# Side-chain swaps in an antibody Fv against UPF0235 protein SCALIN_C03_0099

The target is UPF0235 protein SCALIN_C03_0099, from Planctomycetota: MININAVKDGIVVSVKVQPNASKERVVGEYADQIKIAVTVAPEKGKANKAVVKVLSQWLGIKNSDIQIISGETSRDKKVFIRNINEEDFSRIKI

The starting antibody Fv, numbered sequentially along each chain: VH: DVQLQESGPGLVKPSQSLSLTCSVTGYSITDGLQWNWIRQFPGNKLEWMGYIFDNGNTFYNPSLKNRVSITRDTSKNQFFLKLNSVTAEDTARYYCTRGVLVFDYWGQGTLVTVSA VL: DIVMTQSQKFMSTSVGDRVSITCKASQNIGDYLAWYQQKPGQSPKLLIYSASKRDTGVPDRFTGSGSGTDFTLTINNMKSEDLADYFCQQGQSFPLTFGAGTKLELK

Structure prediction before any mutation:
């Protein structure tokens, strides 16, 4: 079950990054985290941009509405997603 | 309702460490939010010092040059600030706050004076 | 670091006036901009988040506007309880940074 926390103007979710994958995608649930595959190594700028891009495409929202707020150099990240509430996000399958 | 309250010594000698406690009521510090320390200097300038997240991860303002640490005791629902090697320039009112990217709850603040 | 500039350190005003306080970011922050009010002897209080959204309990006379680099807090029908320091704060990039504040005074 994905850990979702309501905050001002959005939500915070936990992400687990799988680097060096063959393609970029949302993999699914991983414990209380969303597992995201990226094709780049876990370098601080490239992997983070890839995570934002994958989430943006998956959710149909702008990159600017997604920020990594913890774990910039870690596979375990906290991600802020703007203009969505906890109830609406929890209805999104996988 | 969520309440935050700072406590600790109001006077610290130069070169020593400043240690403060934030006691949180009405919300668990493990419930997925960022818990911050912010200080306000004489002349009103505000500086974000860093956070501790619900999982214990920390991030500090680089301007503090690794002098800062933020820790917590989840059993007491408290989080802490330690600032090492203080000088008179660290004299400020210290606030603990809650919030992600904005700060929606603030303690009353505690004045810390660094003086010989 | 993103530098937040409030060019007016002091503003003189009268009860009933429309007052505009400006804030400029050193780079594009979208609308990740908050405004805080601080009355003497009190801690800061969140007024506006996301450039234009009022926090719970904030009177309608406070409005936020702007995006990118230029932001404005407007107080319509100024009241004596609005005499305070006002700070902007960017939420786009760590470290989070504040403007130096604007003090609203009576003429």
């Amino acid at each position: 079950m994905i850990n979702i926390n309501a905050v001002k103007d959005g939500i915070v979710v936990s992400v687990k990054v799988q680097p060096n994958a063959s393609k970029e995608r949302v993999v699914g649930e991983y414990a209380d985290q969303i597992k995201i595959a990226v094709t780049v190594a876990p370098e601080k700028g490239k992997a983070n941009k890839a995570v934002v891009k994958v989430l943006s495409q998956w959710l149909g929202i702008k990159n600017s509405d997604i920020q990594i707020i913890s774990g910039e150099t870690s596979r375990d990240k906290k991600v802020f997603i703007r203009n969505i509430n906890e109830e609406d996000f929890s209805r999104i399958k996988i | 309702d969520v309440q935050l309250q700072e406590s600790g010594p109001g006077l610290v000698k130069p070169s020593q460490s400043l240690s403060l406690t934030c006691s949180v009521t009405g919300y668990s510090i493990t419930d997925g939010l960022q818990w911050n320390w912010i200080r306000q200097f004489p002349g009103n300038k505000l500086e974000w010092m860093g956070y501790i997240f619900d999982n214990g991860n920390t991030f500090y303002n680089p301007s503090l040059k690794n002098r800062v640490s933020i820790t917590r005791d989840t059993s007491k629902n408290q989080f802490f600030l330690k600032l090492n090697s203080v000088t008179a320039e660290d004299t400020a009112r210290y606030y603990c706050t809650r919030g992600v990217l904005v700060f929606d709850y603030w303690g009353q603040g505690t004045l810390v004076t660094v003086s010989a | 670091d993103i530098v937040m500039t409030q060019s007016q350190k002091f503003m003189s005003t009268s009860v009933g006036d429309r007052v505009s306080i400006t804030c400029k970011a050193s780079q594009n922050i979208g609308d990740y901009l908050a405004w805080y009010q601080q009355k003497p002897g009190q801690s800061p209080k969140l007024l506006i988040y996301s450039a234009s959204k009022r926090d719970t309990g904030v009177p309608d006379r406070f409005t936020g506007s702007g995006s990118g680099t230029d932001f404005t807090l407007t107080i319509n029908n100024m009241k004596s309880e609005d005499l305070a320091d006002y700070f902007c704060q960017q939420g786009q990039s760590f470290p989070l940074t504040f403007g130096a504040g604007t003090k609203l005074e009576l003429k």

Every structure and outcome here is a computed prediction, and none has been confirmed by experiment.

## The heavy chain around target I69

The first mutant combines heavy Q34F with light Q92S and is predicted to weaken binding. Heavy Q34, in CDR-H1, hydrogen-bonds to the backbone of target I69, while phenylalanine can only lean against that residue. Heavy F53 also loses touch with target V12 and I69, and heavy D54 loses its salt bridge to target K78, so the new ring may disturb its neighbors. Light 92 only grazes target Q67 in either form. The starting design remains the parent sequence.

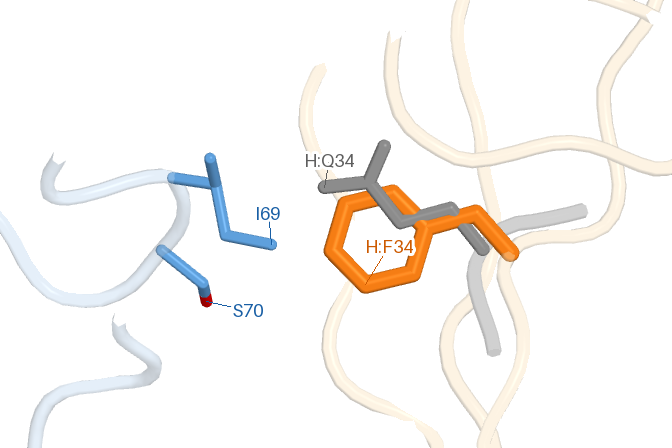
Heavy Q34F beside target I69 and S70, with the old side chain in gray, the new one in orange and target residues in blue. Each close-up shows one of several predicted models, with close polar atoms joined by dashes; the description keeps to bonds found in a majority of the models.

Pairing heavy N57S with heavy L101F makes the antibody far less likely to bind, by the model. In the parent sequence, N57 just brushes target S70, whereas L101 in CDR-H3 rests on the hydrophobic side chains of target I69 and F80. A rigid ring may not fit where leucine does, but the mutant cannot be placed reliably enough to tell.

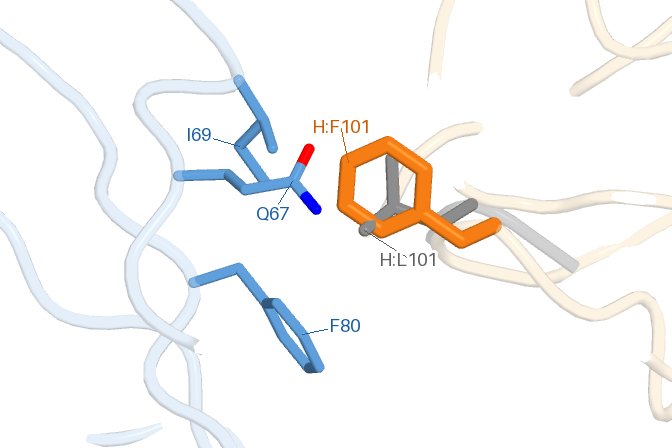
Heavy L101F with target Q67, I69 and F80.

Heavy Q34I, heavy V100M and light G91Q together are predicted to weaken binding sharply, and the complex has no dependable arrangement. Isoleucine cannot make Q34's side-chain hydrogen bond. Methionine lengthens a residue already nestled against target V7, V12 and I69, and glutamine adds bulk where the light G91 backbone bonds to target Q67. Any of these could be responsible.

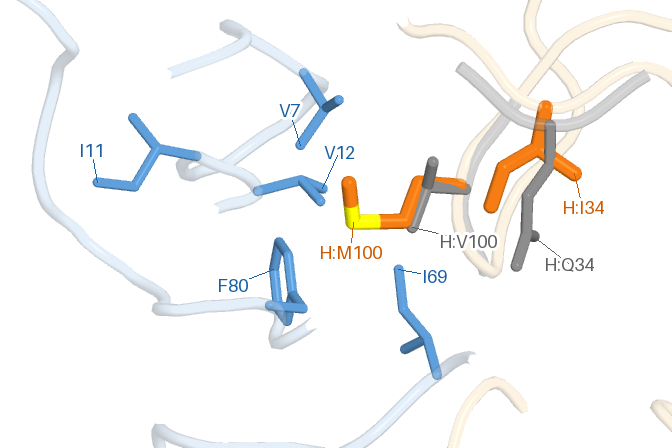
Heavy V100M and Q34I, laid onto the parent's pose, with target V7, V12, I69 and F80.

## The light chain from target S64 to R82

Next come light G30N and Y32W, both in CDR-L1, which are predicted to strengthen binding. N30 reaches target S64, where glycine had no stable contact. W32 keeps the tyrosine's hydrogen bond to the S64 backbone and its contacts with target Q67, F80 and R82, and extends to D65. Broader coverage probably helps, though neither swap is tested alone.

Elsewhere, heavy V100 gains target F80, both it and heavy F53 leave target V12, and heavy Q34 loses its hydrogen bond. Light D31 ends up near the like-charged target D65. This mutant becomes the parent sequence.

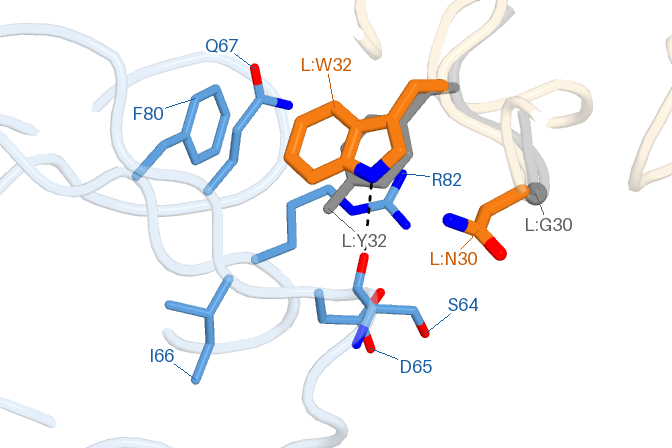
Light Y32W and G30N with target S64, D65, Q67, F80 and R82.

With heavy F53W and light S50N, binding is predicted to weaken greatly. Tryptophan touches target I69 and K78 just as phenylalanine did. Asparagine keeps the serine's hydrogen bonds to target D9 and R82 and presses against R82, while nearby light K53 loses its bond to target N83. Crowding in CDR-L2 is one possibility, but the paired swaps leave the cause open.

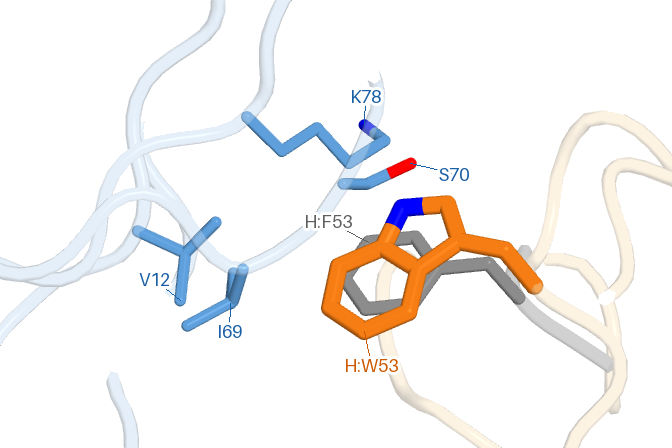
Heavy F53W with target V12, I69, S70 and K78.

## The heavy loops and light G91

A mutant carrying heavy G32V, heavy L101T and light G91T is much less likely to bind, by the model. Heavy 32 stays clear of the target. The shorter, more polar T101 only skims target I69 and F80, which leucine covered, and the backbone hydrogen bond to target Q67 passes from light 91 to light Q92. Lost hydrophobic contact is a plausible cost, although the other swaps may contribute.

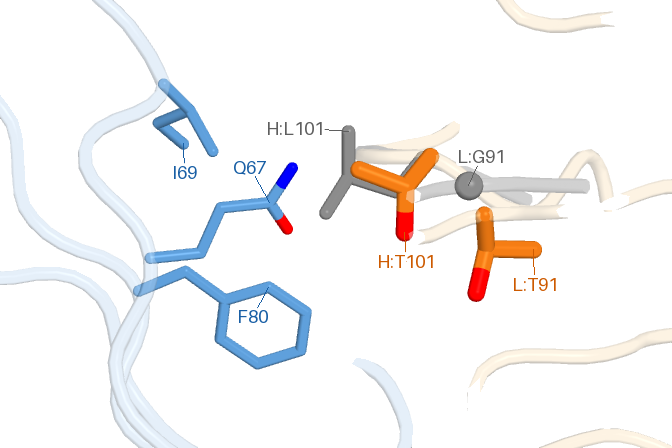
Heavy L101T and light G91T with target Q67, I69 and F80.

Heavy G32H plus heavy Y51I is also predicted to weaken binding severely, leaving the antibody's position uncertain. Y51, in CDR-H2, hydrogen-bonds to the backbone of target I69, and isoleucine has no polar group to take over. G32 has no lasting target contact, but glycine can adopt backbone shapes that other residues resist, so replacing it could alter the loop.

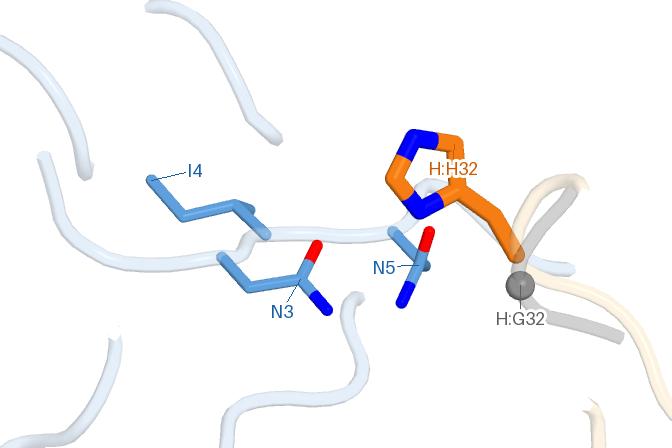
Heavy G32H, laid onto the parent's pose, near target N3, I4 and N5.

Combining heavy F53G, light D31S and light G91N leaves the antibody far less likely to bind, by the model. Glycine gives up the ring's contacts with target I69 and K78. Serine removes the charge near target D65, but also the salt bridge to target R82, and light S50 loses its bond to R82 as well. N91 lacks the backbone bond to target Q67. The losses are too widespread to assign to one swap.

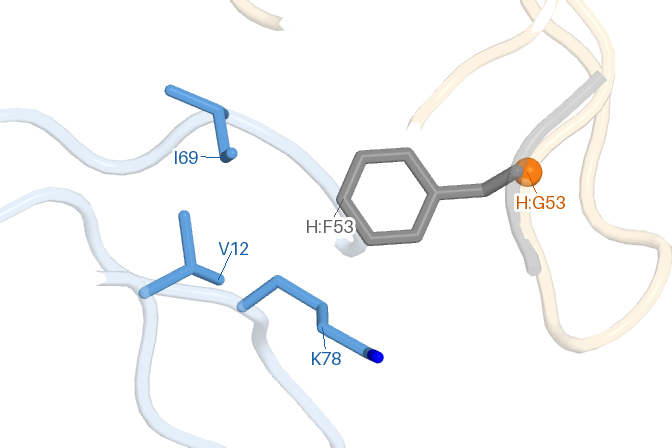
Heavy F53G with target V12, I69 and K78.

## Light framework position 49

Light Y49W with light G91A is predicted to weaken binding substantially. Framework residue 49 still lies against target K8 and D9, and A91 keeps the backbone bond to target Q67. Only the contact between heavy V102 and target K8 disappears, which hardly explains so large a drop.

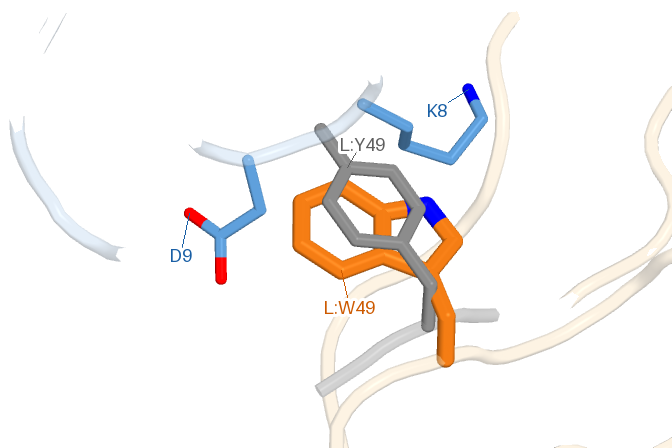
Light Y49W with target K8 and D9.

## The patch around target I69 and F80

On its own, heavy Q34W is predicted to weaken binding. Q34 has no steady contact in the current parent sequence, and tryptophan does reach target I69. However, heavy F53 loses I69, as it did in the mutant with F34. The rings at 34 and 53 seem to compete for the same surface.

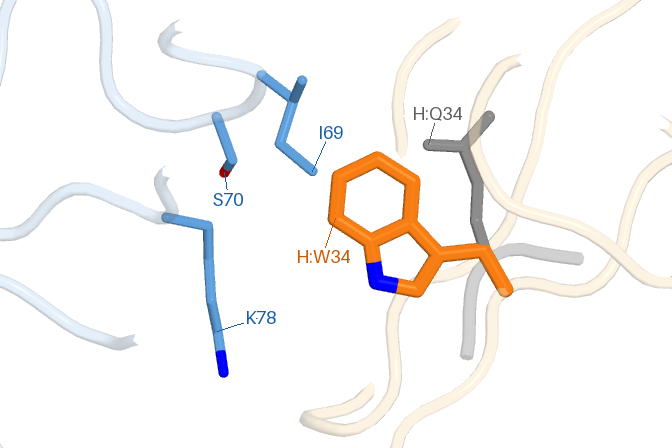
Heavy Q34W with target I69, S70 and K78.

The mutant with heavy V100I and light Q92R is less likely to bind, by the model. I100 touches target I69 and F80 as valine did, and R92 remains marginal at target Q67. Heavy L33 gains target V7 and heavy Q34 recovers its hydrogen bond, but heavy L101 trades target F80 for Q67 and heavy V102 leaves target K8. The extra carbon may nudge CDR-H3 out of place, though the arginine cannot be excluded.

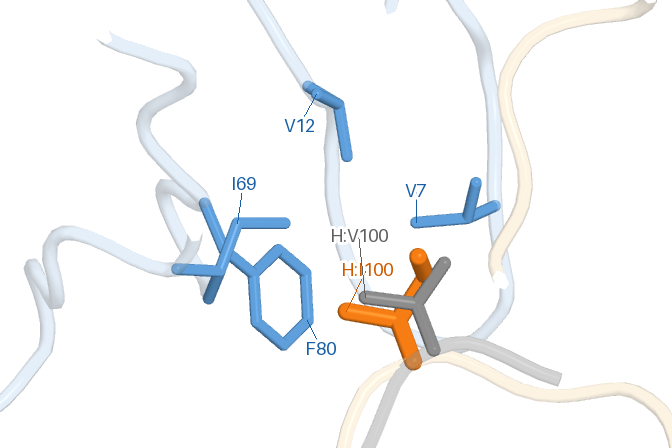
Heavy V100I with target V7, V12, I69 and F80.

## Near target V7, K8 and D9

Swapping in heavy G32F, light K53P and light Q92K is predicted to weaken binding drastically, with no trustworthy structure for the complex. Light K53 forms a salt bridge with target D9 and a hydrogen bond with target N83. Proline can supply neither and constrains the backbone too. That makes it a reasonable suspect, though heavy G32 is again replaced, and light 92, at the fringe of target Q67, gains a charge.

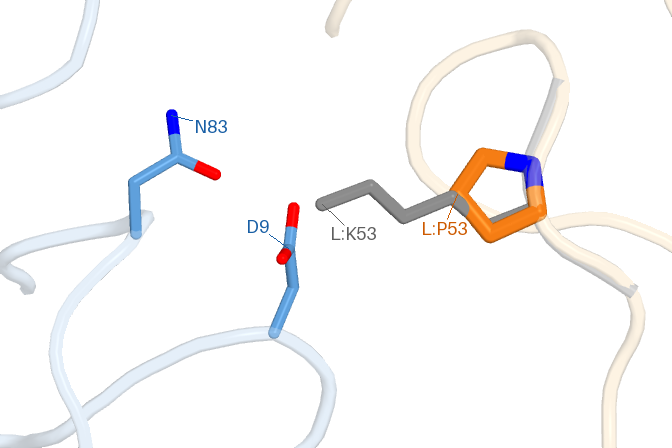
Light K53P, laid onto the parent's pose, with target D9 and N83.

Heavy L101F returns, now with light Y49L, and the result is far less likely to bind, by the model. Leucine at light 49 removes the flat ring lying against target K8 and D9. Both mutants containing heavy F101 lack a reliable placement, which suggests limited room at target I69 and F80 without isolating that swap.

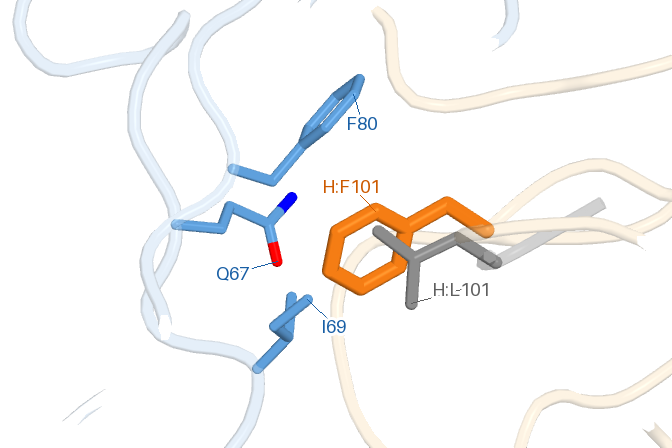
Heavy L101F with target Q67, I69 and F80.

For heavy L33Y, light Y49E and light G91A together, the prediction is much weaker binding and an unresolved binding mode. Tyrosine enlarges a residue that only brushes target V7. Glutamate replaces the ring beside target K8 and D9, where it might attract the lysine but repel the aspartate. The effect of A91, facing target Q67, cannot be separated from these.

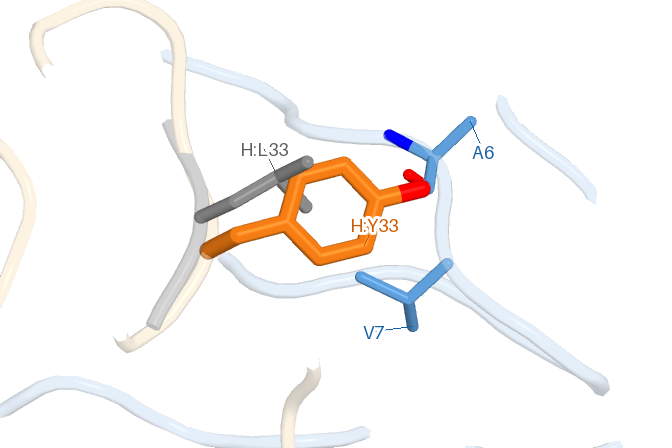
Heavy L33Y, laid onto the parent's pose, with target A6 and V7.

## CDR-H1 and its neighbors

Heavy D31S, Q34W and F53N in combination are predicted to strengthen binding. W34 settles against target I69, while the smaller N53 leaves I69 and only grazes target K78. Heavy 31 has no steady contact before or after. Heavy L33 gains target V7, and heavy Y51 loses its bond to the I69 backbone.

Since Q34W alone was unfavorable, its companions matter. Most likely, removing the ring at 53 makes room for the one at 34, although D31S may also play a part. All three swaps enter the parent sequence.

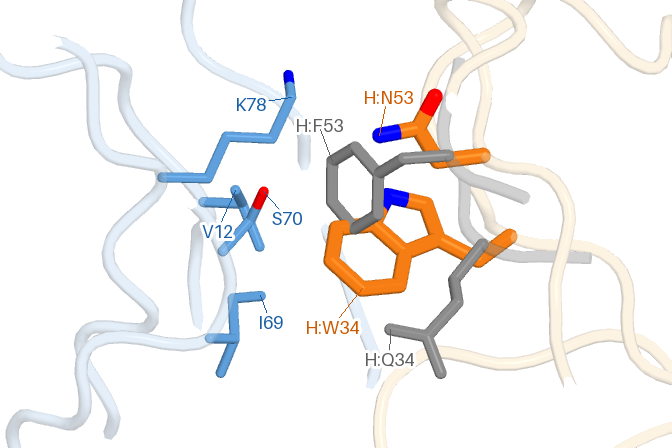
Heavy F53N and Q34W with target V12, I69, S70 and K78.

The single swap heavy L33K makes the antibody more likely to bind, by the model. Leucine's contact with target V7 gives way to a hydrogen bond with the backbone of target A6. Lysine's long, flexible side chain ends in a hydrogen-bond donor, which appears to suit this strand better than a purely hydrophobic group. K33 is carried forward.

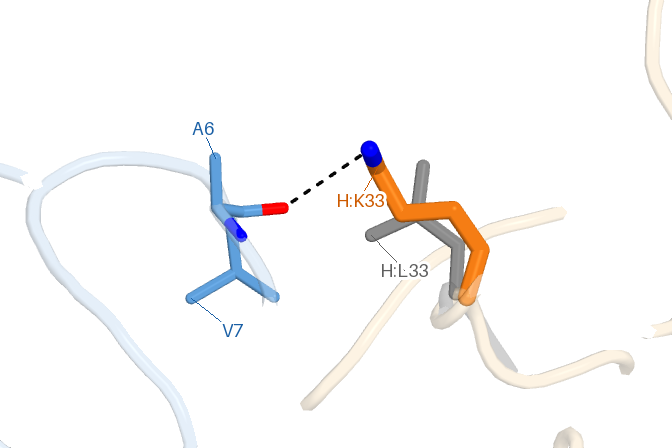
Heavy L33K with target A6 and V7.

Changing the same position again, heavy K33G is predicted to weaken binding considerably. The bond to target A6 vanishes and no contact replaces it. Glycine offers neither lysine's polar tip nor leucine's bulk, and it may loosen the loop as well. The parent sequence keeps its lysine.

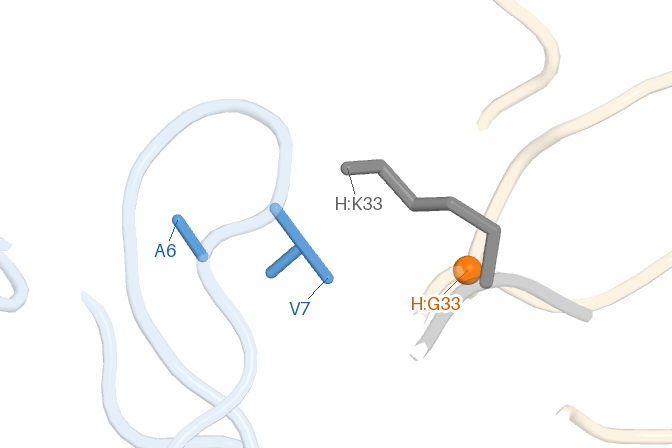
Heavy K33G with target A6 and V7.

## CDR-L2 between target D9 and R82

Light S50N, this time alone, leaves the antibody far less likely to bind, by the model. As before, it keeps the hydrogen bonds to target D9 and R82 and adds contact with R82. The contacts do not explain the drop, though the space may simply suit a smaller residue. S50N could therefore account for the earlier result with heavy F53W, whose own effect remains unknown.

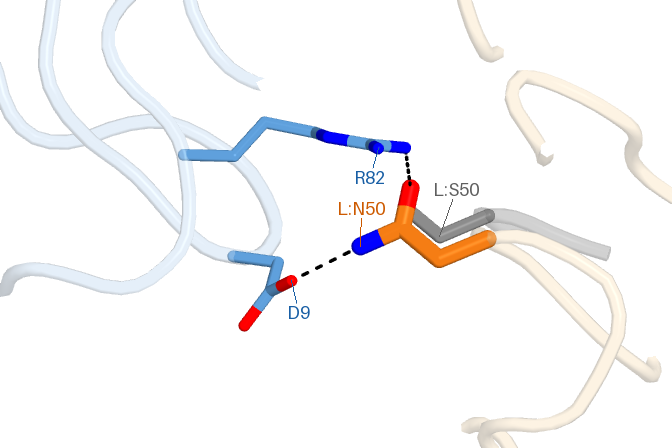
Light S50N with target D9 and R82.

## What the target wants from a binder

The best design carries heavy D31S, L33K, Q34W and F53N with light G30N and Y32W. It is predicted to bind far more strongly than the start, through a confidently modelled interface.

Its sequence: VH: DVQLQESGPGLVKPSQSLSLTCSVTGYSITSGKWWNWIRQFPGNKLEWMGYINDNGNTFYNPSLKNRVSITRDTSKNQFFLKLNSVTAEDTARYYCTRGVLVFDYWGQGTLVTVSA VL: DIVMTQSQKFMSTSVGDRVSITCKASQNINDWLAWYQQKPGQSPKLLIYSASKRDTGVPDRFTGSGSGTDFTLTINNMKSEDLADYFCQQGQSFPLTFGAGTKLELK

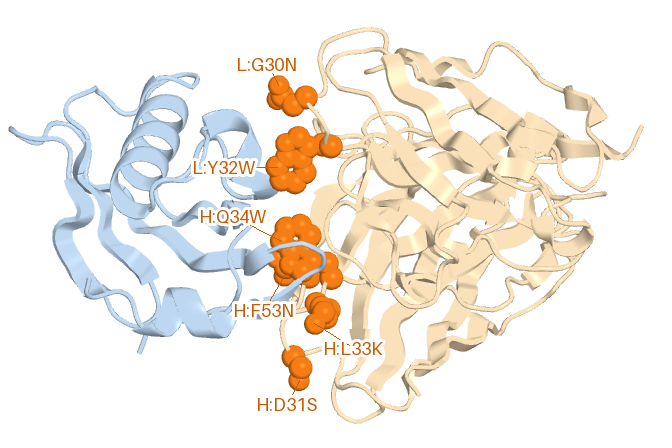
The final complex, with the target in pale blue, the antibody in pale orange and side chains that differ from the start as orange spheres.

The predictions favor modest aliphatic side chains at heavy V100 and L101, covering target V7, I69 and F80. Heavy W34 and light F94 add aromatic contact at I69, with the tryptophan favored when heavy 53 is a smaller asparagine. Light W32, accompanied by N30, covers the surface from target S64 to R82.

Around this core, the favored design meets charge with opposite charge: heavy D54 with target K78, light D31 with target R82, light D55 with target K8, and light K53 with target D9. Light Y49 lays a ring against target K8 and D9. Hydrogen bonds run from heavy K33 to the target A6 backbone, from the light G91 backbone to target Q67, and from the small light S50 to target D9 and R82.

The clearest things to avoid, by the model, are asparagine at light 50, glycine at heavy 33, and large rings at heavy 34 and 53 together. Every mutant altering heavy G32 or L101, or light Y49 or G91, also fares far worse, so the predictions favor keeping them, with the caution that none was changed alone.